Reading a minibinder interface on phosphopantetheine adenylyltransferase

The surface the binder covers is a largely hydrophobic patch, formed mainly by a helix and a neighbouring strand and dotted with polar side chains. It belongs to phosphopantetheine adenylyltransferase from an unclassified Hydrogenobaculum. Every structure and outcome here reflects a prediction model's reading of the interface, and none comes from an experiment.

Target sequence: MSQVIYPGTFDPPHLGHLDIVKRASFIFDKVFIAIAKNPHKNPMFEADFRKNLFDKILKAENLKNVYVEIFDTTLVEYAKSKDIKLVIRGVRLFTDFEYELQISMSNYILGGIETLFMMPSQEHIHISSTIVRDLIRYKASLKGFVHPIIEKDVLLS

Starting binder, 86 residues: MDIDAILKVLQSLRDDEFFAYLAIIGGEYYLIVFRFKNALDKIKDNKKVKKAKKIISKVFNIIEIEEIEGENSFFYVFKLSEKKKN

Co-folded model of the target and the binder:
Amino acid sequence: MSQVIYPGTFDPPHLGHLDIVKRASFIFDKVFIAIAKNPHKNPMFEADFRKNLFDKILKAENLKNVYVEIFDTTLVEYAKSKDIKLVIRGVRLFTDFEYELQISMSNYILGGIETLFMMPSQEHIHISSTIVRDLIRYKASLKGFVHPIIEKDVLLS
Amino acid sequence: MDIDAILKVLQSLRDDEFFAYLAIIGGEYYLIVFRFKNALDKIKDNKKVKKAKKIISKVFNIIEIEEIEGENSFFYVFKLSEKKKN
């Protein structure tokens, strides 16, 4: 049974994240979306809220082999707790790829974690967490950036 | 595409100077062989690419190979497809 971890802040979950999740759900028997409770930067939304948003999306998309969890450990410690050694990292730009490679090399050295890099399709490659948070800050339309089922939740929070 | 087969190929591609990873871009599968920029001669890169072609071709078809210069690395990107059944 093939299993993979997709870790991130998901602040908030957006259509670029969902693109990667859908592809992973087709490839792997189980996909664990792992939400970092205390990311390096202060998140716009609390971890429980971010998990709730993703749970709504997964239910709306009927993705039955995808699970959402919050972790407050290192990624290596979390991966060991699941007995999973394969991790997805999303990349949008080649310059992001070199940074992600340094992190992936550390994860491999520290815990034998293999990294699978995934890029969203052309429809969603333009979506970044920074852009989405800017749209939320200015109360702009989120259509085409986040899943419709969570649009009101993120704007009213 | 068989992820376990890809992971085994990645291990075969790795050595003291080169790293290897899988990237999935728009549903297409790419093996990325790369090294950091340093005093290494590009002649070594040509030898590595030749060896990588041999290793990868035992398991997958190579659709194309692209050389990409990053800020800190040289990348050799192998686009894959599955081999047809005989």
């Amino acid at each position: 049974m093939s299993q993979v971890i997709y870790p991130g802040t998901f602040d908030p979950p957006h259509l670029g994240h969902l693109d990667i999740v859908k592809r992973a759900s087709f490839i792997f028997d189980k996909v664990f979306i792992a939400i970092a409770k205390n990311p390096h930067k202060n998140p716009m939304f609390e971890a429980d809220f971010r998990k709730n948003l993703f749970d709504k999306i997964l239910k709306a998309e009927n993705l039955k082999n995808v699970y959402v969890e919050i972790f407050d450990t290192t990624l290596v410690e979390y991966a060991k707790s699941k007995d999973i050694k394969l991790v997805i990292r999303g990349v949008r730009l080649f310059t992001d790829f070199e940074y992600e490679l340094q992190i992936s090399m550390s994860n491999y050295i520290l815990g034998g974690i293999e990294t699978l890099f995934m890029m969203p399709s052309q429809e969603h490659i333009h979506i970044s967490s920074t852009i989405v948070r800017d749209l939320i800050r200015y109360k702009a339309s989120l259509k085409g950036f986040v899943h419709p089922i969570i649009e009101k939740d993120v704007l009213l929070s | 595409m068989d992820i376990d087969a890809i992971l085994k190929v990645l291990q075969s591609l790795r050595d003291d100077e080169f790293f290897a990873y899988l990237a999935i871009i728009g549903g297409e599968y790419y093996l990325i062989v790369f090294r950091f920029k340093n005093a290494l001669d590009k002649i070594k890169d040509n030898k590595k690419v030749k060896k990588a072609k041999k290793i990868i071709s035992k398991v997958f078809n190579i659709i194309e190979i692209e050389e990409i210069e990053g800020e800190n690395s040289f990348f050799y990107v192998f686009k894959l497809s599955e081999k047809k059944k005989n």

Mutations are always in the binder. Each design is compared with the baseline, the best design up to that point.

1. Problem: Binder Arg14, in a loop, forms a salt bridge with target Glu114. What does R14V do? Solution: It is predicted to diminish binding sharply, and the model cannot place the binder reliably. Valine has neither arginine's charge nor its reach, so the salt bridge may be an important anchor. The starting design remains the baseline.

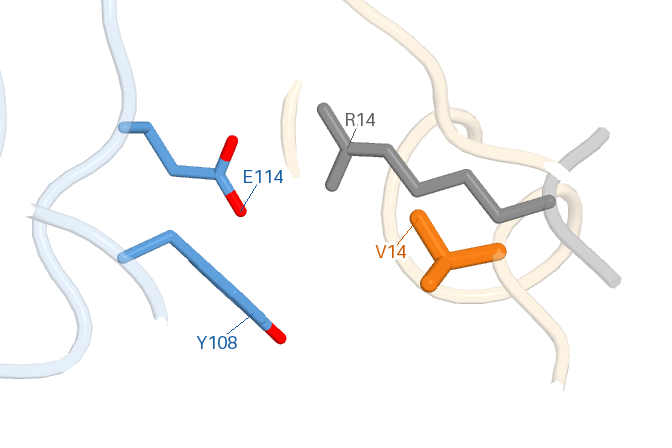
R14V beside target Tyr108 and Glu114, with the old side chain gray, the new one orange and target residues blue. Here and below, any dashes link polar atoms that lie close in one sampled model; a bond that most other predictions lack is treated as absent in the text.

2. Problem: Binder Phe34, on the second strand, rests against target Leu101. How does F34R fare? Solution: The modelled interaction gets weaker, and the mutation is dropped. Arg34 forms a salt bridge with target Glu98 but gives up Leu101, while binder Phe75 loses target Phe94. An exposed ion pair probably cannot repay the lost hydrophobic packing.

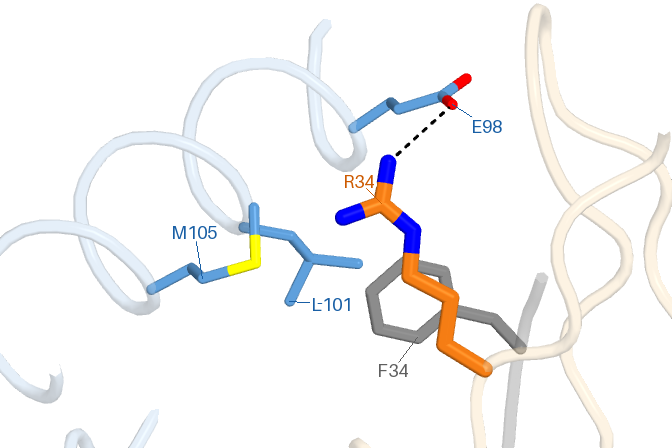
F34R with target Glu98, Leu101 and Met105.

3. Problem: Binder Phe19 and Phe36, on the first and second strands, both touch target Met105. What follows from F19D+F36V? Solution: The pair is predicted to be damaging and is discarded. No dependable binding arrangement emerges. Replacing the rings with a charge and a short side chain plausibly uncovers the methionine, though neither mutation can be blamed alone.

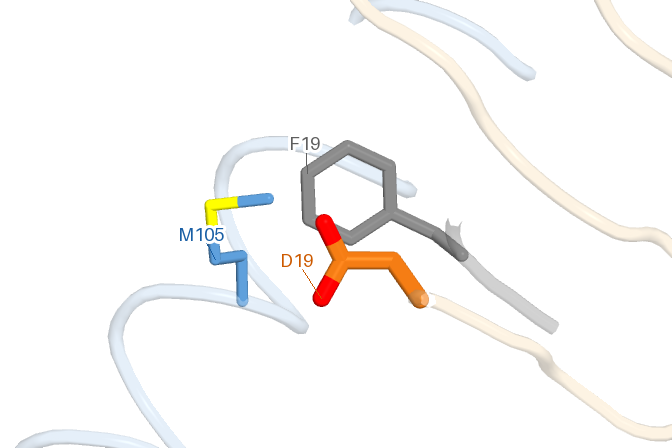
F19D with target Met105.

4. Problem: Binder Arg14 pairs with target Glu114, and binder Phe36 meets target Met105. What about R14I+F36S? Solution: The result is a large predicted loss, with the binder's placement uncertain, so the baseline stands. Removing arginine could be enough, as design 1 suggests, and the serine's share is unknown.

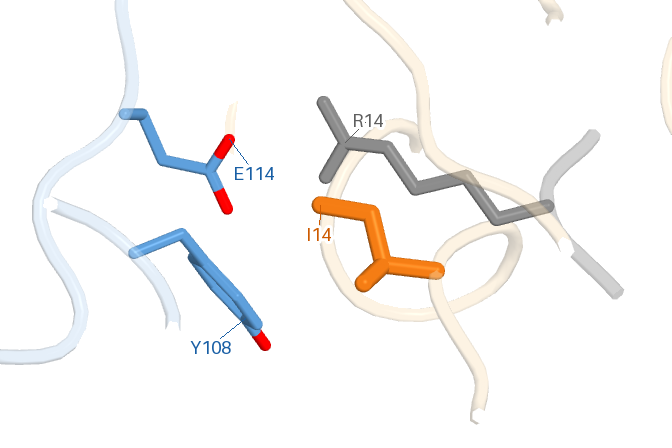
R14I with target Tyr108 and Glu114.

5. Problem: On the binder's first strand, Tyr21 touches target Leu101, Ser104, Thr115 and Phe117, while Ile25 touches Met119. How does Y21A+I25F compare? Solution: This design is predicted to bind more tightly and becomes the baseline. Ala21 keeps only Phe117, whereas Phe25 spreads across target Phe97, Phe117, Met118 and Met119. Binder Arg14 and Phe19 also reach target Tyr108. The new ring may fill a hydrophobic hollow while alanine relieves crowding, but their contributions cannot be separated.

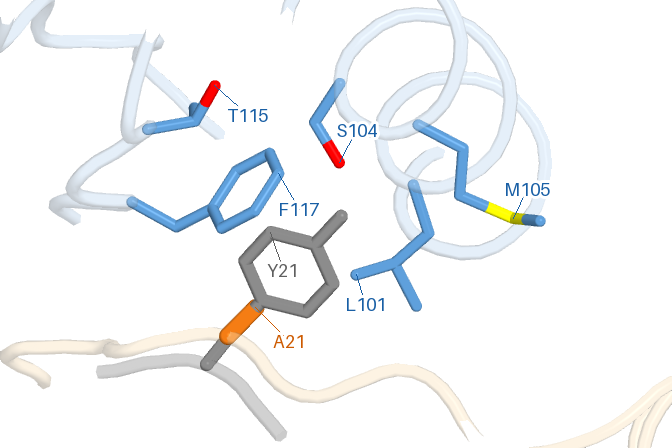
Y21A with target Leu101, Ser104, Met105, Thr115 and Phe117.

6. Problem: Binder Ser73, on the fourth strand, hydrogen-bonds to target Glu98 through both backbone and side chain. What is the effect of S73L? Solution: It is predicted to boost binding and is carried forward. Leu73 keeps the backbone bond and lies against target Glu98, Leu101 and Gln102. Binder Leu22 gains a backbone bond to target Thr115, while binder Ile24 loses one to Met119. Burying more of the helix surface probably outweighs the lost hydroxyl.

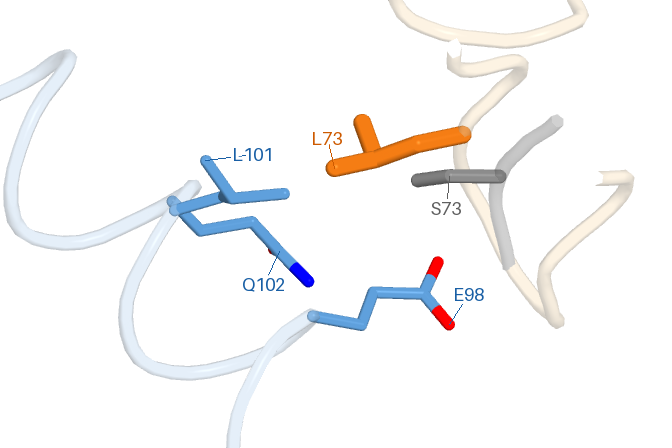
S73L with target Glu98, Leu101 and Gln102.

7. Problem: Binder Phe75, on the same strand, contacts target Phe94, Glu98 and Leu101. Where does F75Y lead? Solution: It is predicted to be tolerated, with no clear change, and the baseline stays. Tyr75 retains only Leu101, which suggests that the ring's other contacts contribute little.

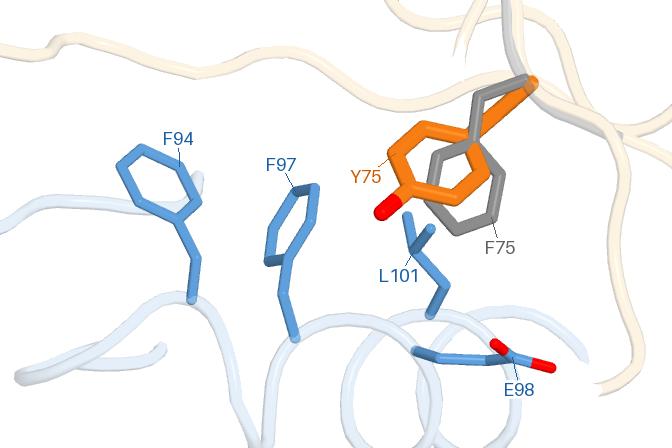
F75Y with target Phe94, Phe97, Glu98 and Leu101.

8. Problem: With binder Phe75 again beside target Phe94, Glu98 and Leu101, what does F75R do? Solution: The modelled interaction gets much weaker, and the mutation is rejected. The model settles on no trustworthy complex. Although Glu98 offers an opposite charge, arginine is probably a poor fit among the surrounding hydrophobic side chains.

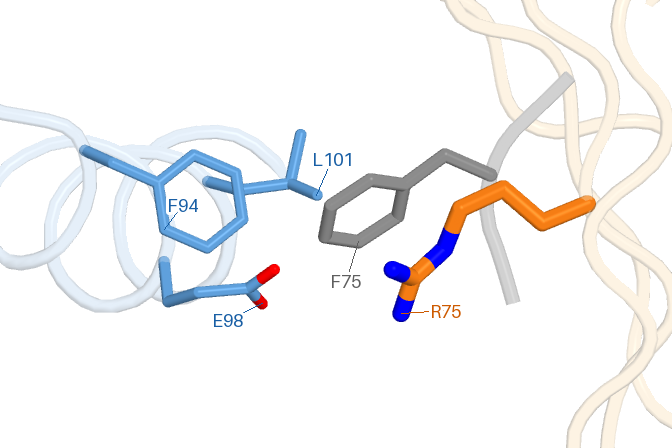
F75R with target Phe94, Glu98 and Leu101.

9. Problem: Starting from that same Phe75 and its contacts with target Phe94, Glu98 and Leu101, how does F75I fare? Solution: It is predicted to be advantageous and joins the baseline. Ile75 touches only Leu101, and binder Phe25 and Ile68 lose target Phe97 and Phe94, respectively. The contacts do not explain the gain. Isoleucine's preference for strands, or a neater fit, may be responsible.

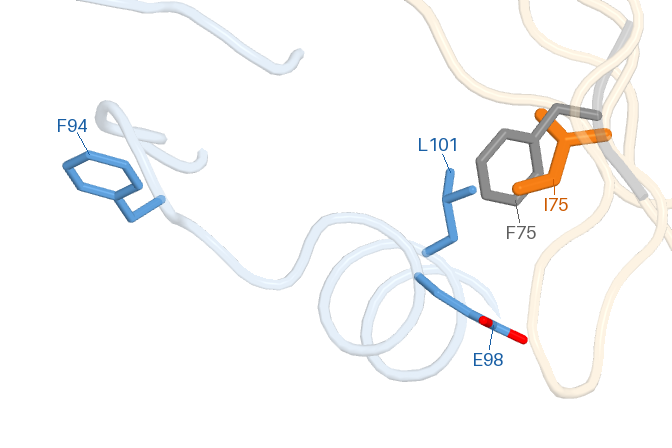
F75I with target Phe94, Glu98 and Leu101.

10. Problem: Binder Leu73 lies against target Glu98, Leu101 and Gln102, and binder Ile75 against Leu101. What comes of L73V+I75V? Solution: The pair is predicted to diminish binding greatly and is set aside. Val73 touches only Glu98, without the backbone bond, and Val75 merely grazes Leu101. Binder Ile32 loses Leu101 too. Together, the shorter side chains seem to leave this leucine poorly covered.

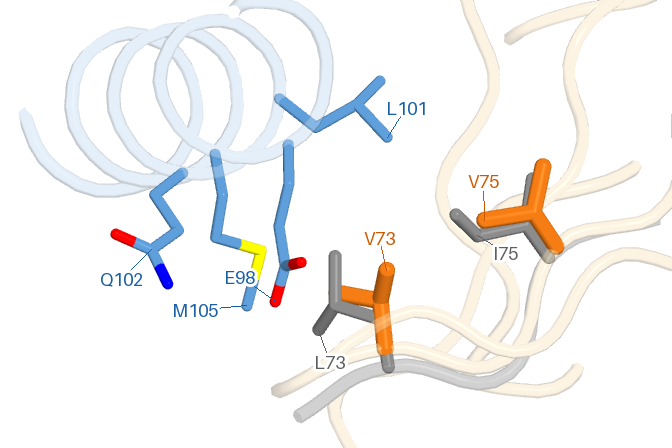
L73V+I75V with target Glu98, Leu101, Gln102 and Met105.

11. Problem: Binder Ala21 touches target Phe117 from the first strand. What happens with A21P? Solution: A large predicted loss leaves the baseline unchanged, even though Pro21 touches target Leu101 and Thr115 as well as Phe117. Proline lacks an amide hydrogen and restricts the backbone, so it may strain the strand that pairs with the target.

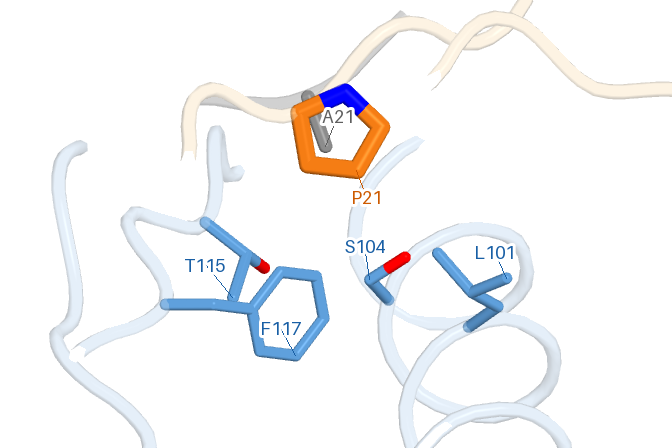
A21P with target Leu101, Ser104, Thr115 and Phe117.

12. Problem: Binder Phe19 meets target Met105 and Ile109, and binder Asn72, in a loop, makes a backbone hydrogen bond to target Glu98. How does F19Y+N72E compare? Solution: Predicted binding is essentially unchanged, and the pair is not adopted. Tyr19 keeps the ring's contacts, while Glu72 keeps the backbone bond and adds a hydrogen bond to target Gln102. That exposed bond may be worth little in competition with water.

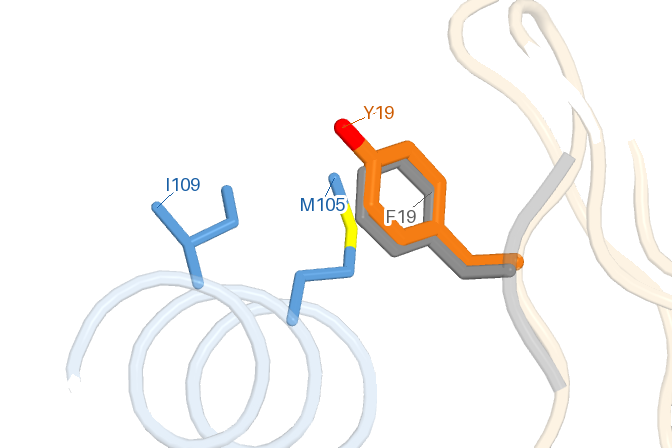
F19Y with target Met105 and Ile109.

13. Problem: Binder Leu73 bonds to target Glu98 through its backbone and touches Glu98, Leu101 and Gln102 with its side chain. What does L73T do? Solution: This design is predicted to bind far more weakly and is dropped. Thr73 keeps its hold on Glu98 and adds a hydrogen bond there, but misses Leu101 and Gln102. As the serine and valine versions also suggest, the position seems to need leucine's hydrophobic reach.

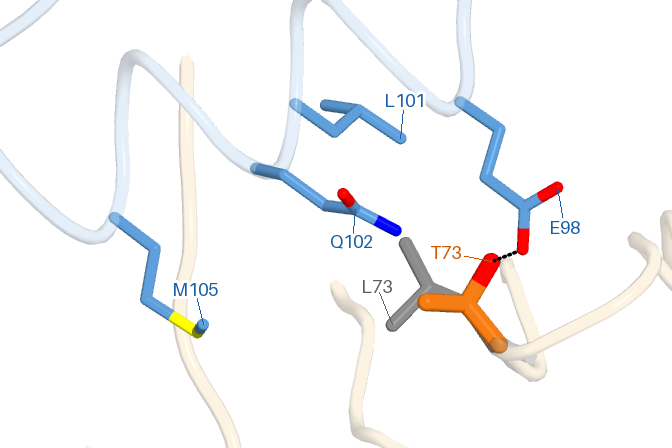
L73T with target Glu98, Leu101, Gln102 and Met105.

14. Problem: Binder Ile3, in the first helix, touches target Ile27 and Phe28. Binder Ile24, on the first strand, touches target Leu116 and bonds to the Phe117 backbone. What follows from I3Y+I24F? Solution: The pair is predicted to be severely damaging and is not kept. Tyr3 shifts to target Leu86, while Phe24 keeps the backbone bond but trades Leu116 for Ile27 and Met118. The rings may crowd this corner, though either could be the main cause.

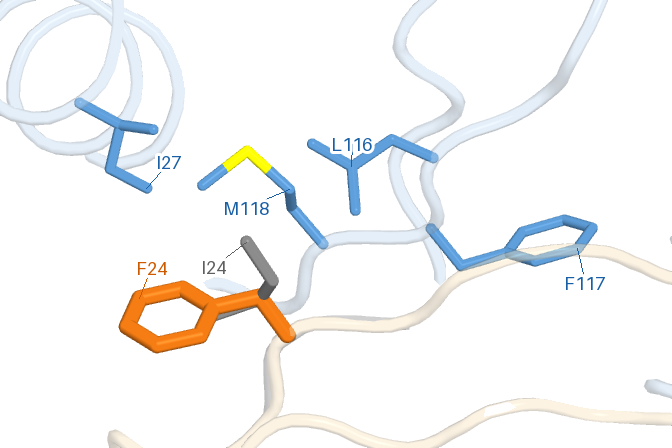
I24F with target Ile27, Leu116, Phe117 and Met118.

15. Problem: Given binder Ile24's contact with target Leu116 and its backbone bond to Phe117, what about I24L? Solution: The modelled interaction is about as strong as before, so isoleucine stays. Leu24 loses Leu116 but preserves the backbone bond, suggesting that this particular side-chain contact is dispensable.

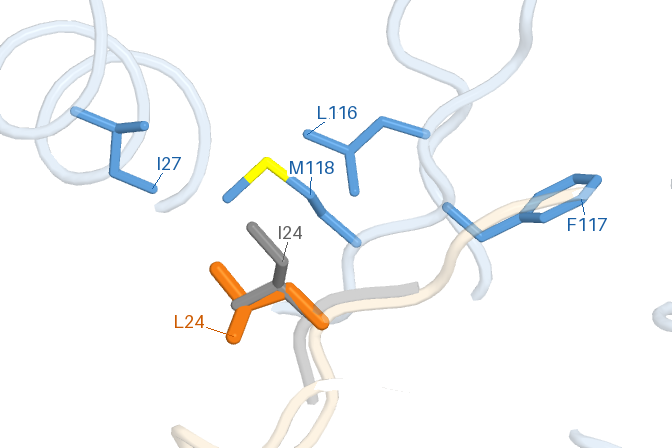
I24L with target Ile27, Leu116, Phe117 and Met118.

16. Problem: Binder Phe34 now rests against target Leu101 and Met105. How does F34D fare? Solution: It brings a large predicted loss and is rejected. Asp34 makes no lasting contact with the target, binder Phe19 loses target Ile109, and binder Leu73 loses its backbone bond to Glu98. Since arginine also fares poorly here, the site probably calls for hydrophobic bulk and suits neither charge.

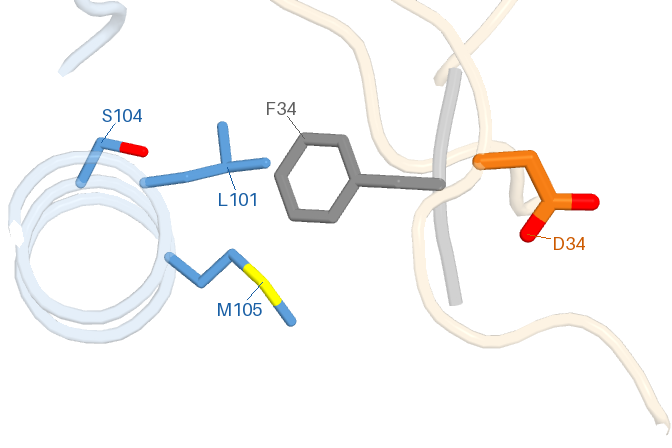
F34D with target Leu101, Ser104 and Met105.

The best overall is design 9, carrying Y21A+I25F+S73L+F75I. It is predicted to bind far more tightly than the starting design, and its interface is modelled with confidence.

Final binder: MDIDAILKVLQSLRDDEFFAALAIFGGEYYLIVFRFKNALDKIKDNKKVKKAKKIISKVFNIIEIEEIEGENLFIYVFKLSEKKKN

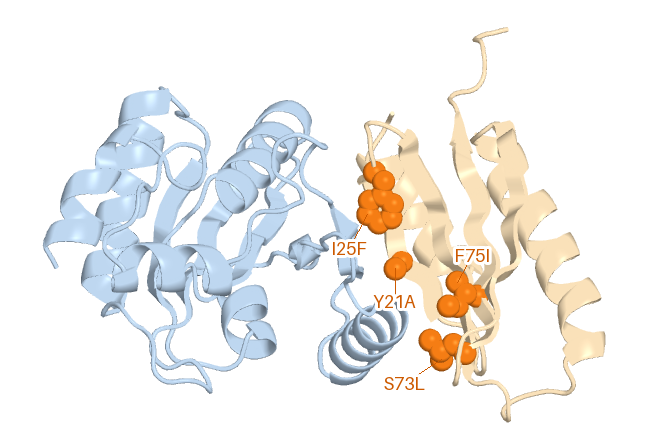
The whole final complex, with the target pale blue, the binder pale orange and side chains that differ from the start as orange spheres.

What does this target want? The predictions favor hydrophobic cover over its helix, especially Leu101 and Met105. The binder supplies this with aromatic rings at 19, 34 and 36, a leucine long enough to reach from 73, and isoleucines at 32 and 75. Along the target's strand, they favor backbone pairing from binder positions 22 and 24 to Thr115 and Phe117, flanked by a small alanine at 21 and a phenylalanine at 25, a combination tested only as a pair. At the rim, they favor binder Arg14 for its salt bridge to target Glu114.

The same predictions argue against removing that arginine, charging positions 34 or 75, shortening 73, placing proline at 21, or putting rings at both 3 and 24. Extra contacts alone promise little: in these models, a new salt bridge or hydrogen bond does not make up for uncovering the hydrophobic face of the target's helix.